# Substitutions in a nanobody against structural protein 3 of phage PAJU2

The target is structural protein 3 from Pseudomonas phage PAJU2.

Target sequence: AKNNVVKAQGTDLYFIDPDTHVVMNAGCITSLSGIDTSIDQIETTCLNETARSYVAGLATPGTATFSINTNPQDPVHIRLLELKNAGVSLDWAVGWSDGTSAPTAVLDSSGEYDFDVPADRSWLLFEGYMNSFSFEFAQNAVVTSSIGIQVSGEPVLIPKSTS

Starting nanobody, numbered sequentially rather than by an antibody scheme: QVQLVESGGALVQPGGSLRLSCAASGFLFSITSMRWYRQAPGKEREWVAAIKIYKSRTTYEDSVKGRFTISRDDARNTVYLQMNSLKPEDTAVYYCAARDARRTDDSYTEEGYLHWGQGTQVTVSS

Co-folded model of the target and the binder:
């Protein structure tokens, strides 16, 4: 029997509209990758050492990429493009296929909004702004867009709750 | 159980600086957004600063922008508030508050989905 793995099919990508505080589903995404942050090395090797030595340096955020089948009649796709052109940093949530529930957004007296994610699903949360939004017109294909997100800070994995 | 314990409150002169700490236990700190609130005598509790779980975004109430800095140390389960250029109107009990990113049961109020500390007194006077 297979281990308890989580399939990529059934993944949802959500973001919070920074103006309305409404959680939006990015829709039919066909791929999602690159959600990462790495830590630079600062070399401290001395001439009298026989091996390189290092200390941790700055965190280097990765670039996430997702693809959609672009639909100009979908208001979410139009809103994504508007937000990309505005250069606004967004809150993103990846819902894994081990559940189907959608997140909500909460707004408290801070004026700051956060995702409130269901416990019956695994989540990968991150912050970033879209830095690219392409349109590709290929023979024998639907119109697609590849959307790049410059990740900010550290993505956070929230496992589905076990009983 | 969930515990938030503030420390570092003191009496300081106007223009002085103070660093508050909030030690957290009993929950998964890495998925918890952290906030500072304050309550002056006879006034309602007001938000001061917030830091998101990603560590990349901090927000501040307008009257403290440029003077206060929130930060977090996930390895030590601690959130900090560095307060510079303190003014008499900053006098208050300062509270640390936490919100787990996972959905709470059925609350729609701030008190229902935030965990609160006991508070630490900051007094700014000559």
């Amino acid at each position: 029997a297979k281990n308890n793995v989580v399939k990529a099919q059934g993944t949802d990508l959500y973001f919070i509209d920074p103006d309305t505080h409404v959680v939006m589903n990015a829709g039919c995404i066909t791929s999602l990758s690159g959600i990462d942050t790495s830590i630079d090395q600062i070399e401290t090797t001395c001439l009298n050492e026989t091996a390189r030595s290092y200390v941790a340096g700055l965190a280097t955020p990765g670039t996430a990429t997702f693809s959609i089948n672009t639909n100009p009649q979908d208001p979410v796709h139009i809103r994504l493009l508007e937000l990309k052109n505005a250069g606004v940093s967004l809150d993103w949530a990846v819902g894994w296929s081990d559940g189907t529930s959608a997140p909500t957004a909460v707004l408290d007296s801070s004026g700051e909004y956060d995702f409130d994610v269901p416990a019956d699903r695994s989540w990968l949360l991150f912050e970033g702004y879209m830095n690219s939004f392409s349109f590709e017109f290929a023979q024998n294909a639907v119109v697609t867009s590849s959307i790049g997100i410059q990740v900010s800070g550290e993505p956070v994995l929230i496992p589905k709750s076990t009983s | 159980q969930v515990q938030l314990v503030e420390s570092g409150g003191a009496l300081v002169q106007p223009g002085g600086s103070l660093r508050l700490s909030c030690a957290a236990s009993g929950f998964l700190f890495s998925i918890t957004s952290m906030r500072w609130y304050r309550q002056a005598p006879g006034k309602e509790r007001e938000w001061v600063a917030a830091i998101k779980i990603y560590k990349s975004r901090t927000t501040y109430e307008d009257s403290v922008k440029g003077r206060f800095t929130i930060s977090r140390d996930d390895a030590r389960n601690t959130v900090y508030l560095q307060m510079n250029s303190l003014k008499p109107e900053d006098t208050a009990v300062y509270y640390c508050a936490a919100r787990d990113a996972r959905r709470t049961d059925d609350s729609y109020t701030e008190e229902g989905y935030l965990h609160w500390g006991q508070g630490t007194q900051v007094t700014v006077s000559s």

All structures here are modelled, so every effect on binding is a prediction rather than a measurement.

## 1. R99H + R102K

With R99H + R102K, both in CDR3, predicted affinity falls sharply. In the starting design, binder R99 forms salt bridges with target D114 and D116, rests against V106 and hydrogen-bonds to the F115 backbone, while binder R102 lies against target I158. The candidate cannot be placed reliably on the target. A short, mostly neutral histidine probably serves the aspartates poorly, although the two substitutions are not separated.

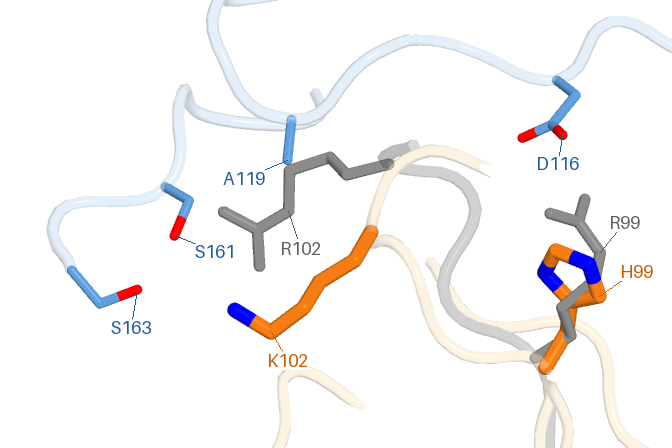
R99H + R102K near target D116, A119, S161 and S163, with the old binder laid onto the new pose, old side chains gray, new ones orange and target residues blue. Dashes in these pictures mark polar contacts in a single prediction; a bond that most other predictions lack is treated as absent in the text.

## 2. K52F + R102D

K52F + R102D also brings a large fall in predicted affinity from the starting design. Binder K52, in CDR2, pairs with target D91, E112 and D114 and hydrogen-bonds to the target Y113 backbone. Phenylalanine can form none of these bonds, and R102D adds negative charge near an acidic surface. Either could contribute, but the model settles on no dependable binding mode.

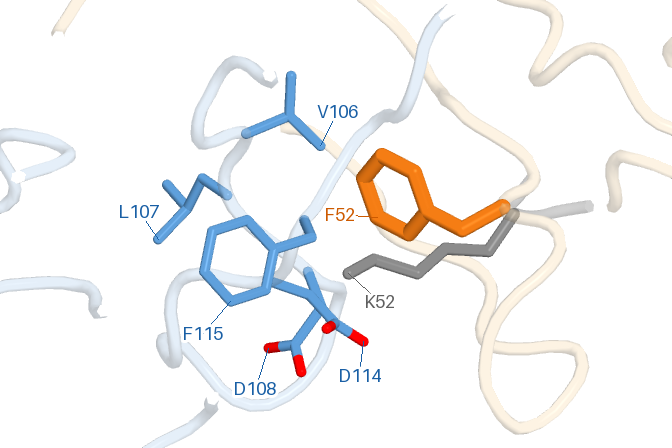
K52F near target V106, L107, D108, D114 and F115, with the old binder overlaid on the new pose.

## 3. R99L + E110S

The CDR3 pair R99L + E110S lowers predicted affinity steeply. Leucine cannot replace the salt bridges from binder R99 to target D114 and D116. Serine has less reach than binder E110, which lies against target D108 and S109 and hydrogen-bonds to the latter. The new pose is too uncertain to interpret, though a second failure without R99 suggests that its charge matters.

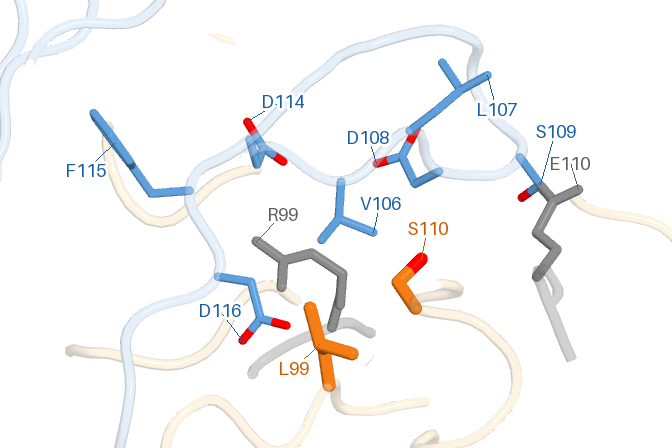
R99L + E110S with target V106 to S109 and D114 to D116.

## 4. R103Y

R103Y in CDR3 leaves predicted affinity about the same. The tyrosine trades the arginine's salt bridge with target D116 for a hydrogen bond, adds another to target T104 and touches V106. Backbone pairing with target V117 survives. The pose shifts, however, and binder R35 loses its salt bridges with target D108 and D114, so gains and losses may cancel. The substitution is not kept.

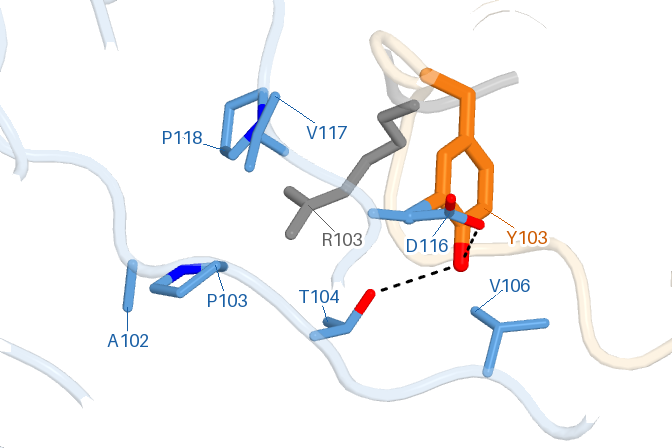
R103Y among target T104, V106, D116, V117 and P118.

## 5. L28M + S56G

After L28M + S56G, predicted affinity falls. Binder position 28, in CDR1, makes no lasting contact with either side chain. Binder S56, in CDR2, hydrogen-bonds to target E127 and touches S152, and glycine does neither. That loss, perhaps with a more flexible loop, is the likelier cause.

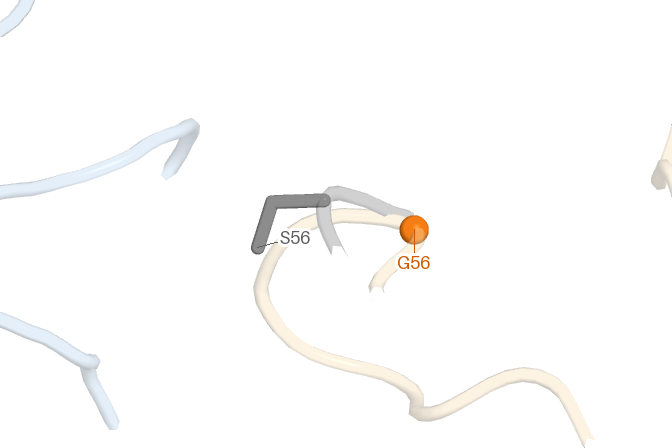
S56G with the old binder overlaid on the new pose and no target residue close enough to draw.

## 6. K52F

K52F alone makes predicted affinity fall far below that of the starting design. No trustworthy pose emerges, so the phenylalanine's contacts are unknown. This candidate shows that K52F can cause a large loss without R102D. The starting binder appears to depend on the lysine to balance target D91, E112 and D114.

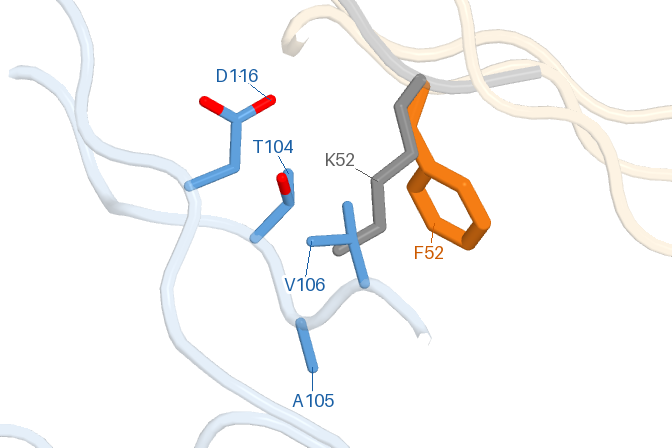
K52F near target T104, A105, V106 and D116, with the old binder superimposed on the new pose.

## 7. K52H + R103M

K52H + R103M reduces predicted affinity. Binder H52 only grazes target D108, S110, E112 and D114, forming none of the lysine's salt bridges, and the pose moves. Binder M103 keeps its contact with target D116 and its backbone bond to V117, but not the salt bridge. Removing two positive charges from an acidic interface plausibly explains the fall.

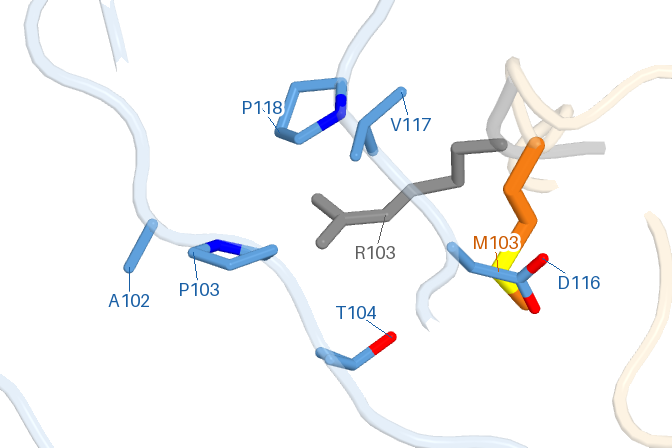
R103M beside target T104, D116, V117 and P118.

## 8. F29P + Y113H

With F29P + Y113H, predicted affinity rises, and this candidate becomes the best design so far. In CDR1, binder F29 has no persistent contact, whereas P29 rests against target P159. In CDR3, binder Y113 touches target D108, whereas H113 meets D116.

The pose shifts as well: binder S30 reaches target I158 and binder Y54 hydrogen-bonds to target D114, while binder R35 loses its salt bridge to that aspartate. Broader CDR1 contact may help, but neither substitution can be credited alone.

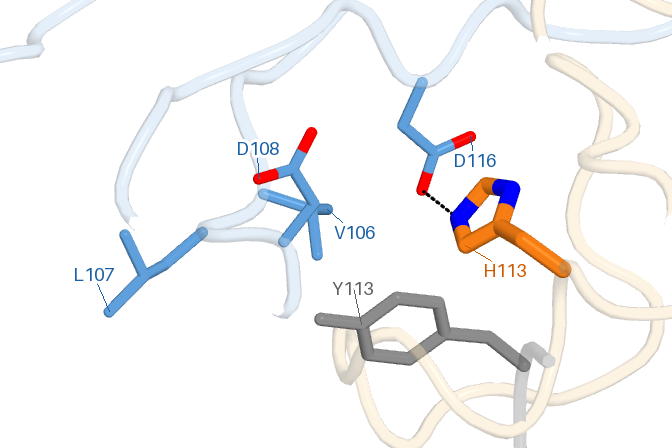
Y113H with target V106, L107, D108 and D116.

## 9. R102Y + Y108L

Adding R102Y + Y108L in CDR3 makes little difference to predicted affinity, and the pair is set aside. Like the arginine, binder Y102 contacts target A119 and I158 and hydrogen-bonds to the P159 backbone, which suggests that reach matters more than charge here. Binder position 108 only skims target V106 as either tyrosine or leucine.

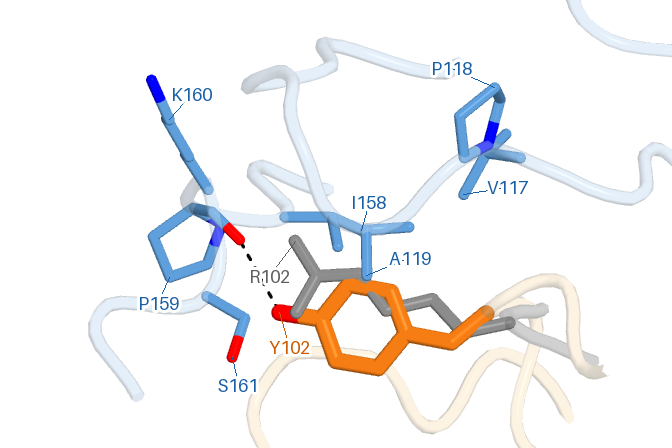
R102Y near target V117, A119, I158 and P159.

## 10. K52F + D106E

K52F + D106E raises predicted affinity, and both substitutions are carried forward. Binder F52 gives up the salt bridges with target D91, E112 and D114 and instead lies against E112. Nearby, binder K55 gains a salt bridge with target D114. Binder position 106, in CDR3, has no stable contact before or after, so contacts cannot explain any part it plays.

The contrast with candidate 6 shows how much context matters. With P29, E106 and H113 in the binder, K55 may take over the pairing with the acidic cluster, freeing position 52 for a nonpolar ring.

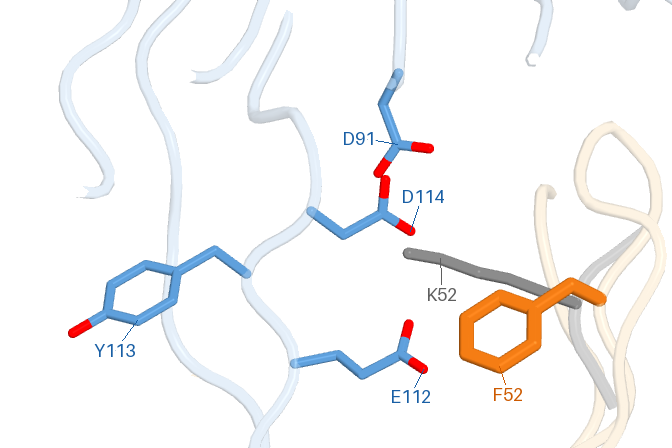
K52F facing target D91, E112, Y113 and D114.

## 11. P29Y

With P29Y in CDR1, predicted affinity rises, making this the best design so far. The tyrosine sits against target P159, as the proline did. Aromatic rings often fit well against proline, so a better fit is one possible reason. The benefit may also be indirect, since binder K55 now touches target E127 and binder T59 hydrogen-bonds to the target S110 backbone.

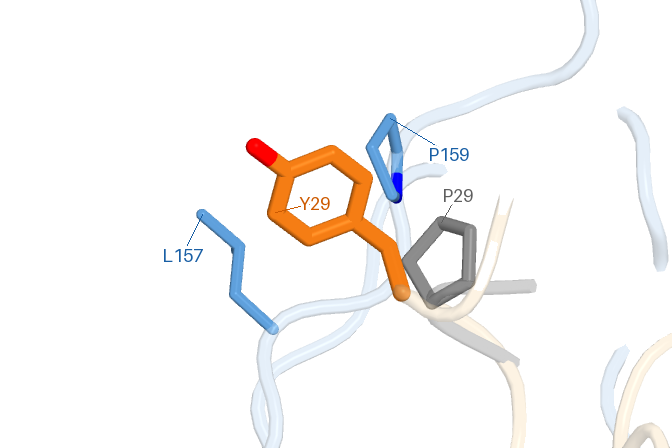
P29Y next to target L157 and P159.

## 12. F52K + Y108L

F52K + Y108L causes predicted affinity to fall. The restored lysine forms salt bridges with target D91 and D114, while binder L108 keeps only a trace of the tyrosine's contact with target V106. Binder S30, T32 and I53 lose interactions with target I158, D114 and V156, respectively. The regained charge pairs apparently do not repay these losses, though each substitution's share is unresolved.

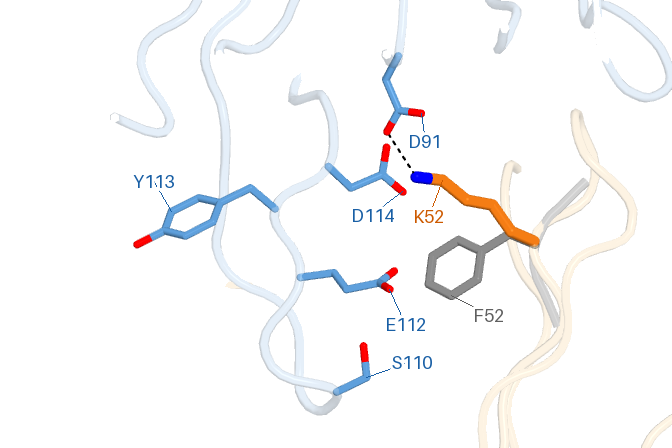
F52K among target D91, S110, E112, Y113 and D114.

## 13. T32V + Y54V

For T32V + Y54V, predicted affinity drops. In CDR1, valine lacks the hydroxyl with which binder T32 can hydrogen-bond to target D114. In CDR2, binder Y54 bonds to the same aspartate and spans target D91, L125, F126 and V156, whereas V54 retains only the hydrophobic contacts. Binder K55 also loses its salt bridge with target D114, so stripping partners from that carboxylate is a likely cost.

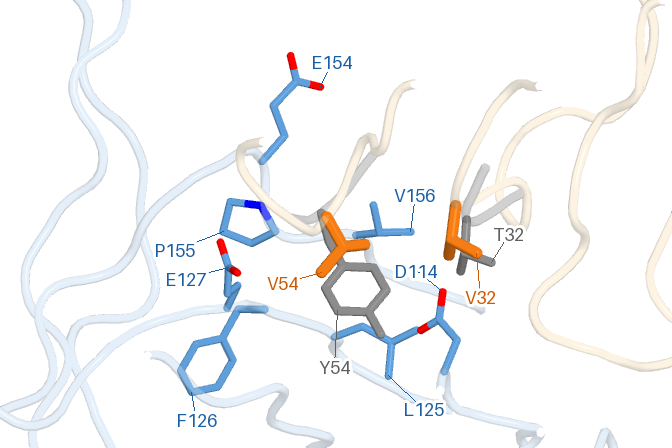
T32V + Y54V with target D114, L125, F126, E127 and V156.

## 14. R35H + F52N

R35H + F52N leaves predicted affinity roughly level and is not adopted. In CDR1, binder H35 loses the arginine's salt bridge with target D108. Binder N52 gives up the ring's contact with target E112 and merely brushes D114. New contacts from binder Y37 to target S109 and from binder R102 to target A119 may compensate. Neither R35 nor F52 seems essential in this version of the binder.

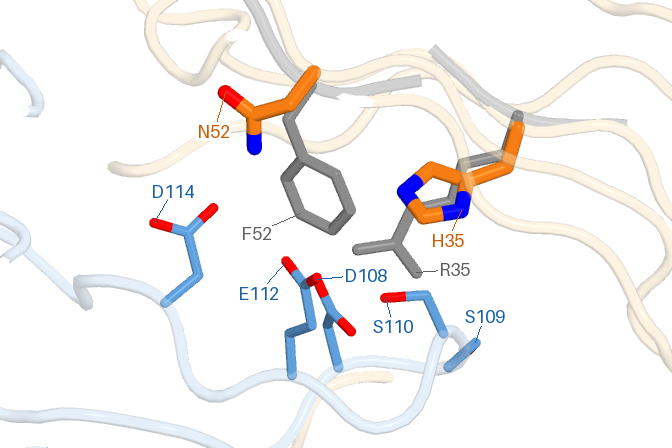
R35H + F52N near target D108, S109, S110, E112 and D114.

## 15. Y29G + Y108L

Y29G + Y108L lowers predicted affinity. Binder G29 loses the contact with target P159 and only skims V156, L157 and I158. Binder L108 no longer holds onto target V106. Both substitutions remove an aromatic contact, and glycine may also loosen CDR1.

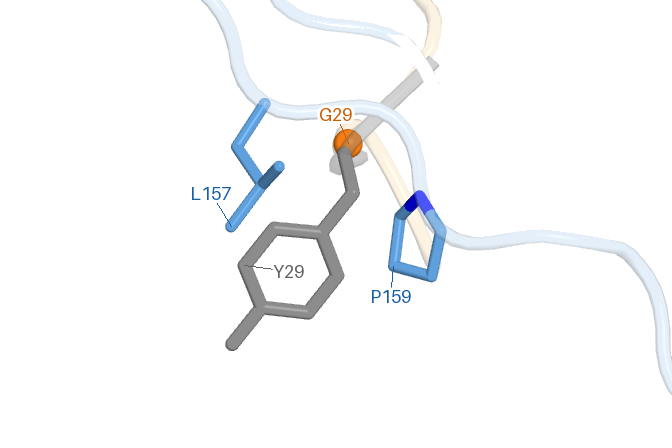
Y29G beside target L157 and P159.

## 16. Y29S + T58P

With Y29S + T58P, predicted affinity is essentially unchanged, and the best design so far stands. Binder S29 makes only glancing contact with target V156 to P159, and binder position 58, in CDR2, makes no steady contact in either form. The contacts do not explain why losing the tyrosine is tolerated. The proline may compensate by stiffening its loop, or the ring at position 29 may matter less than candidate 11 suggests.

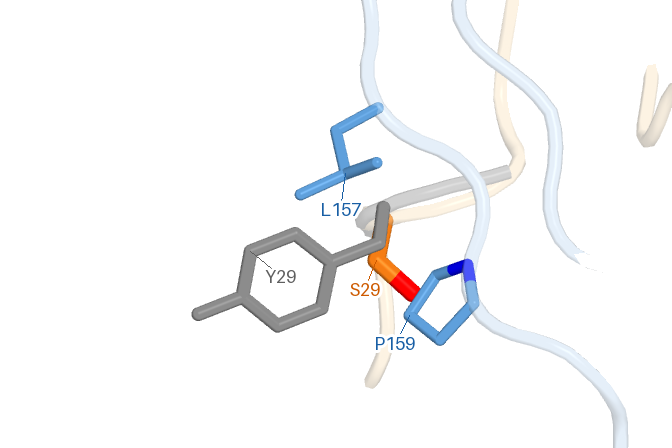
Y29S with target L157 and P159.

## 17. Y54I + Y108I

Y54I + Y108I produces a large fall in predicted affinity. Binder I54 still meets target L125, F126 and V156 but loses the hydrogen bond to D114 and the backbone pairing with E127. Binder I108 is left in faint contact with target V106, and the pose shifts. As in candidate 13, a branched aliphatic residue seems a poor replacement for binder Y54, although Y108I may add to the loss.

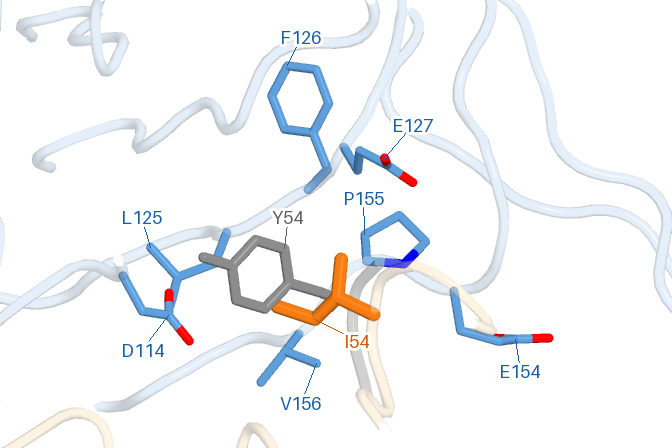
Y54I among target D114, L125, F126, E127 and V156.

## 18. R102Y + Y108L

R102Y + Y108L, now in a binder carrying Y29, F52 and E106, again has little effect on predicted affinity and is not retained. Binder Y102 stays against target I158, adds A119 and exchanges a hydrogen bond to S161 for one to the P159 backbone. Binder L108 largely lets go of target V106. Either both changes are mild or they offset each other.

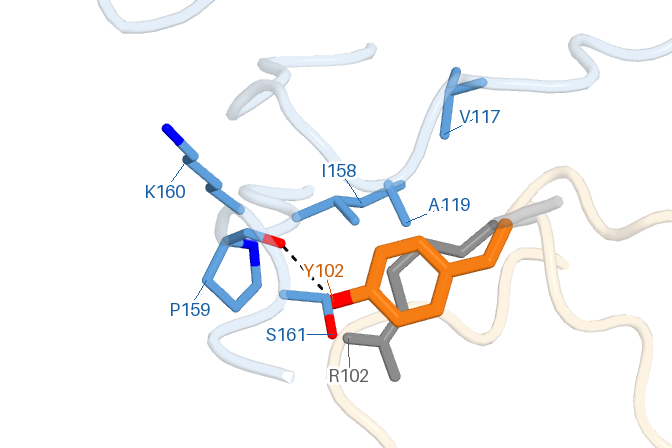
R102Y with target A119, I158, P159 and S161.

## The final design and what the predictions favor

The best design overall is candidate 11, which carries F29Y + K52F + D106E + Y113H. Its predicted affinity is far above that of the start, and its interface is modelled with confidence.

Final sequence: QVQLVESGGALVQPGGSLRLSCAASGFLYSITSMRWYRQAPGKEREWVAAIFIYKSRTTYEDSVKGRFTISRDDARNTVYLQMNSLKPEDTAVYYCAARDARRTDESYTEEGHLHWGQGTQVTVSS

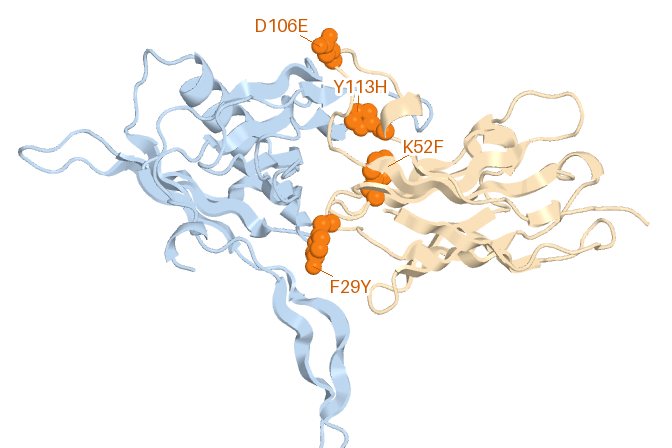
The whole final complex, with the target pale blue, the binder pale orange and side chains that differ from the start as orange spheres.

The predictions favor long, positively charged side chains facing the target's acidic residues. In the final design, binder K55 pairs with target D91, E112 and D114, binder R57 with target E112 and E127, and binder R99 with target D108 and D114. Both candidates that replace R99 fare much worse, though each has a second substitution. Binder position 52 appears to need its lysine at the start, but accepts phenylalanine, or asparagine alongside R35H, in designs where K55 serves the same acidic cluster.

Tyrosine is favored at binder position 54, probably because it both covers target L125, F126 and V156 and joins binder T32 in hydrogen-bonding to target D114. At binder position 29, tyrosine improves on proline beside target P159, although serine is tolerated with T58P. Binder H113 hydrogen-bonds to target D116, but its own contribution is never isolated.

CDR3 also holds target V117 through the backbone of binder A101 and R103, which may explain why tyrosine is tolerated at 103 in the starting design. Binder position 102 accepts arginine or tyrosine, both large enough to reach target I158. Framework residues Y37 and W47 meet the target loop at S109 and S110 and remain untested.

The predictions disfavor removing positive charge from the acidic cluster without a replacement. They also weigh against the combinations that put valine or isoleucine at binder position 54, or glycine at 29 or 56. These preferences can depend on the rest of the binder, so a substitution that fails in one pose may be worth revisiting after the pose shifts.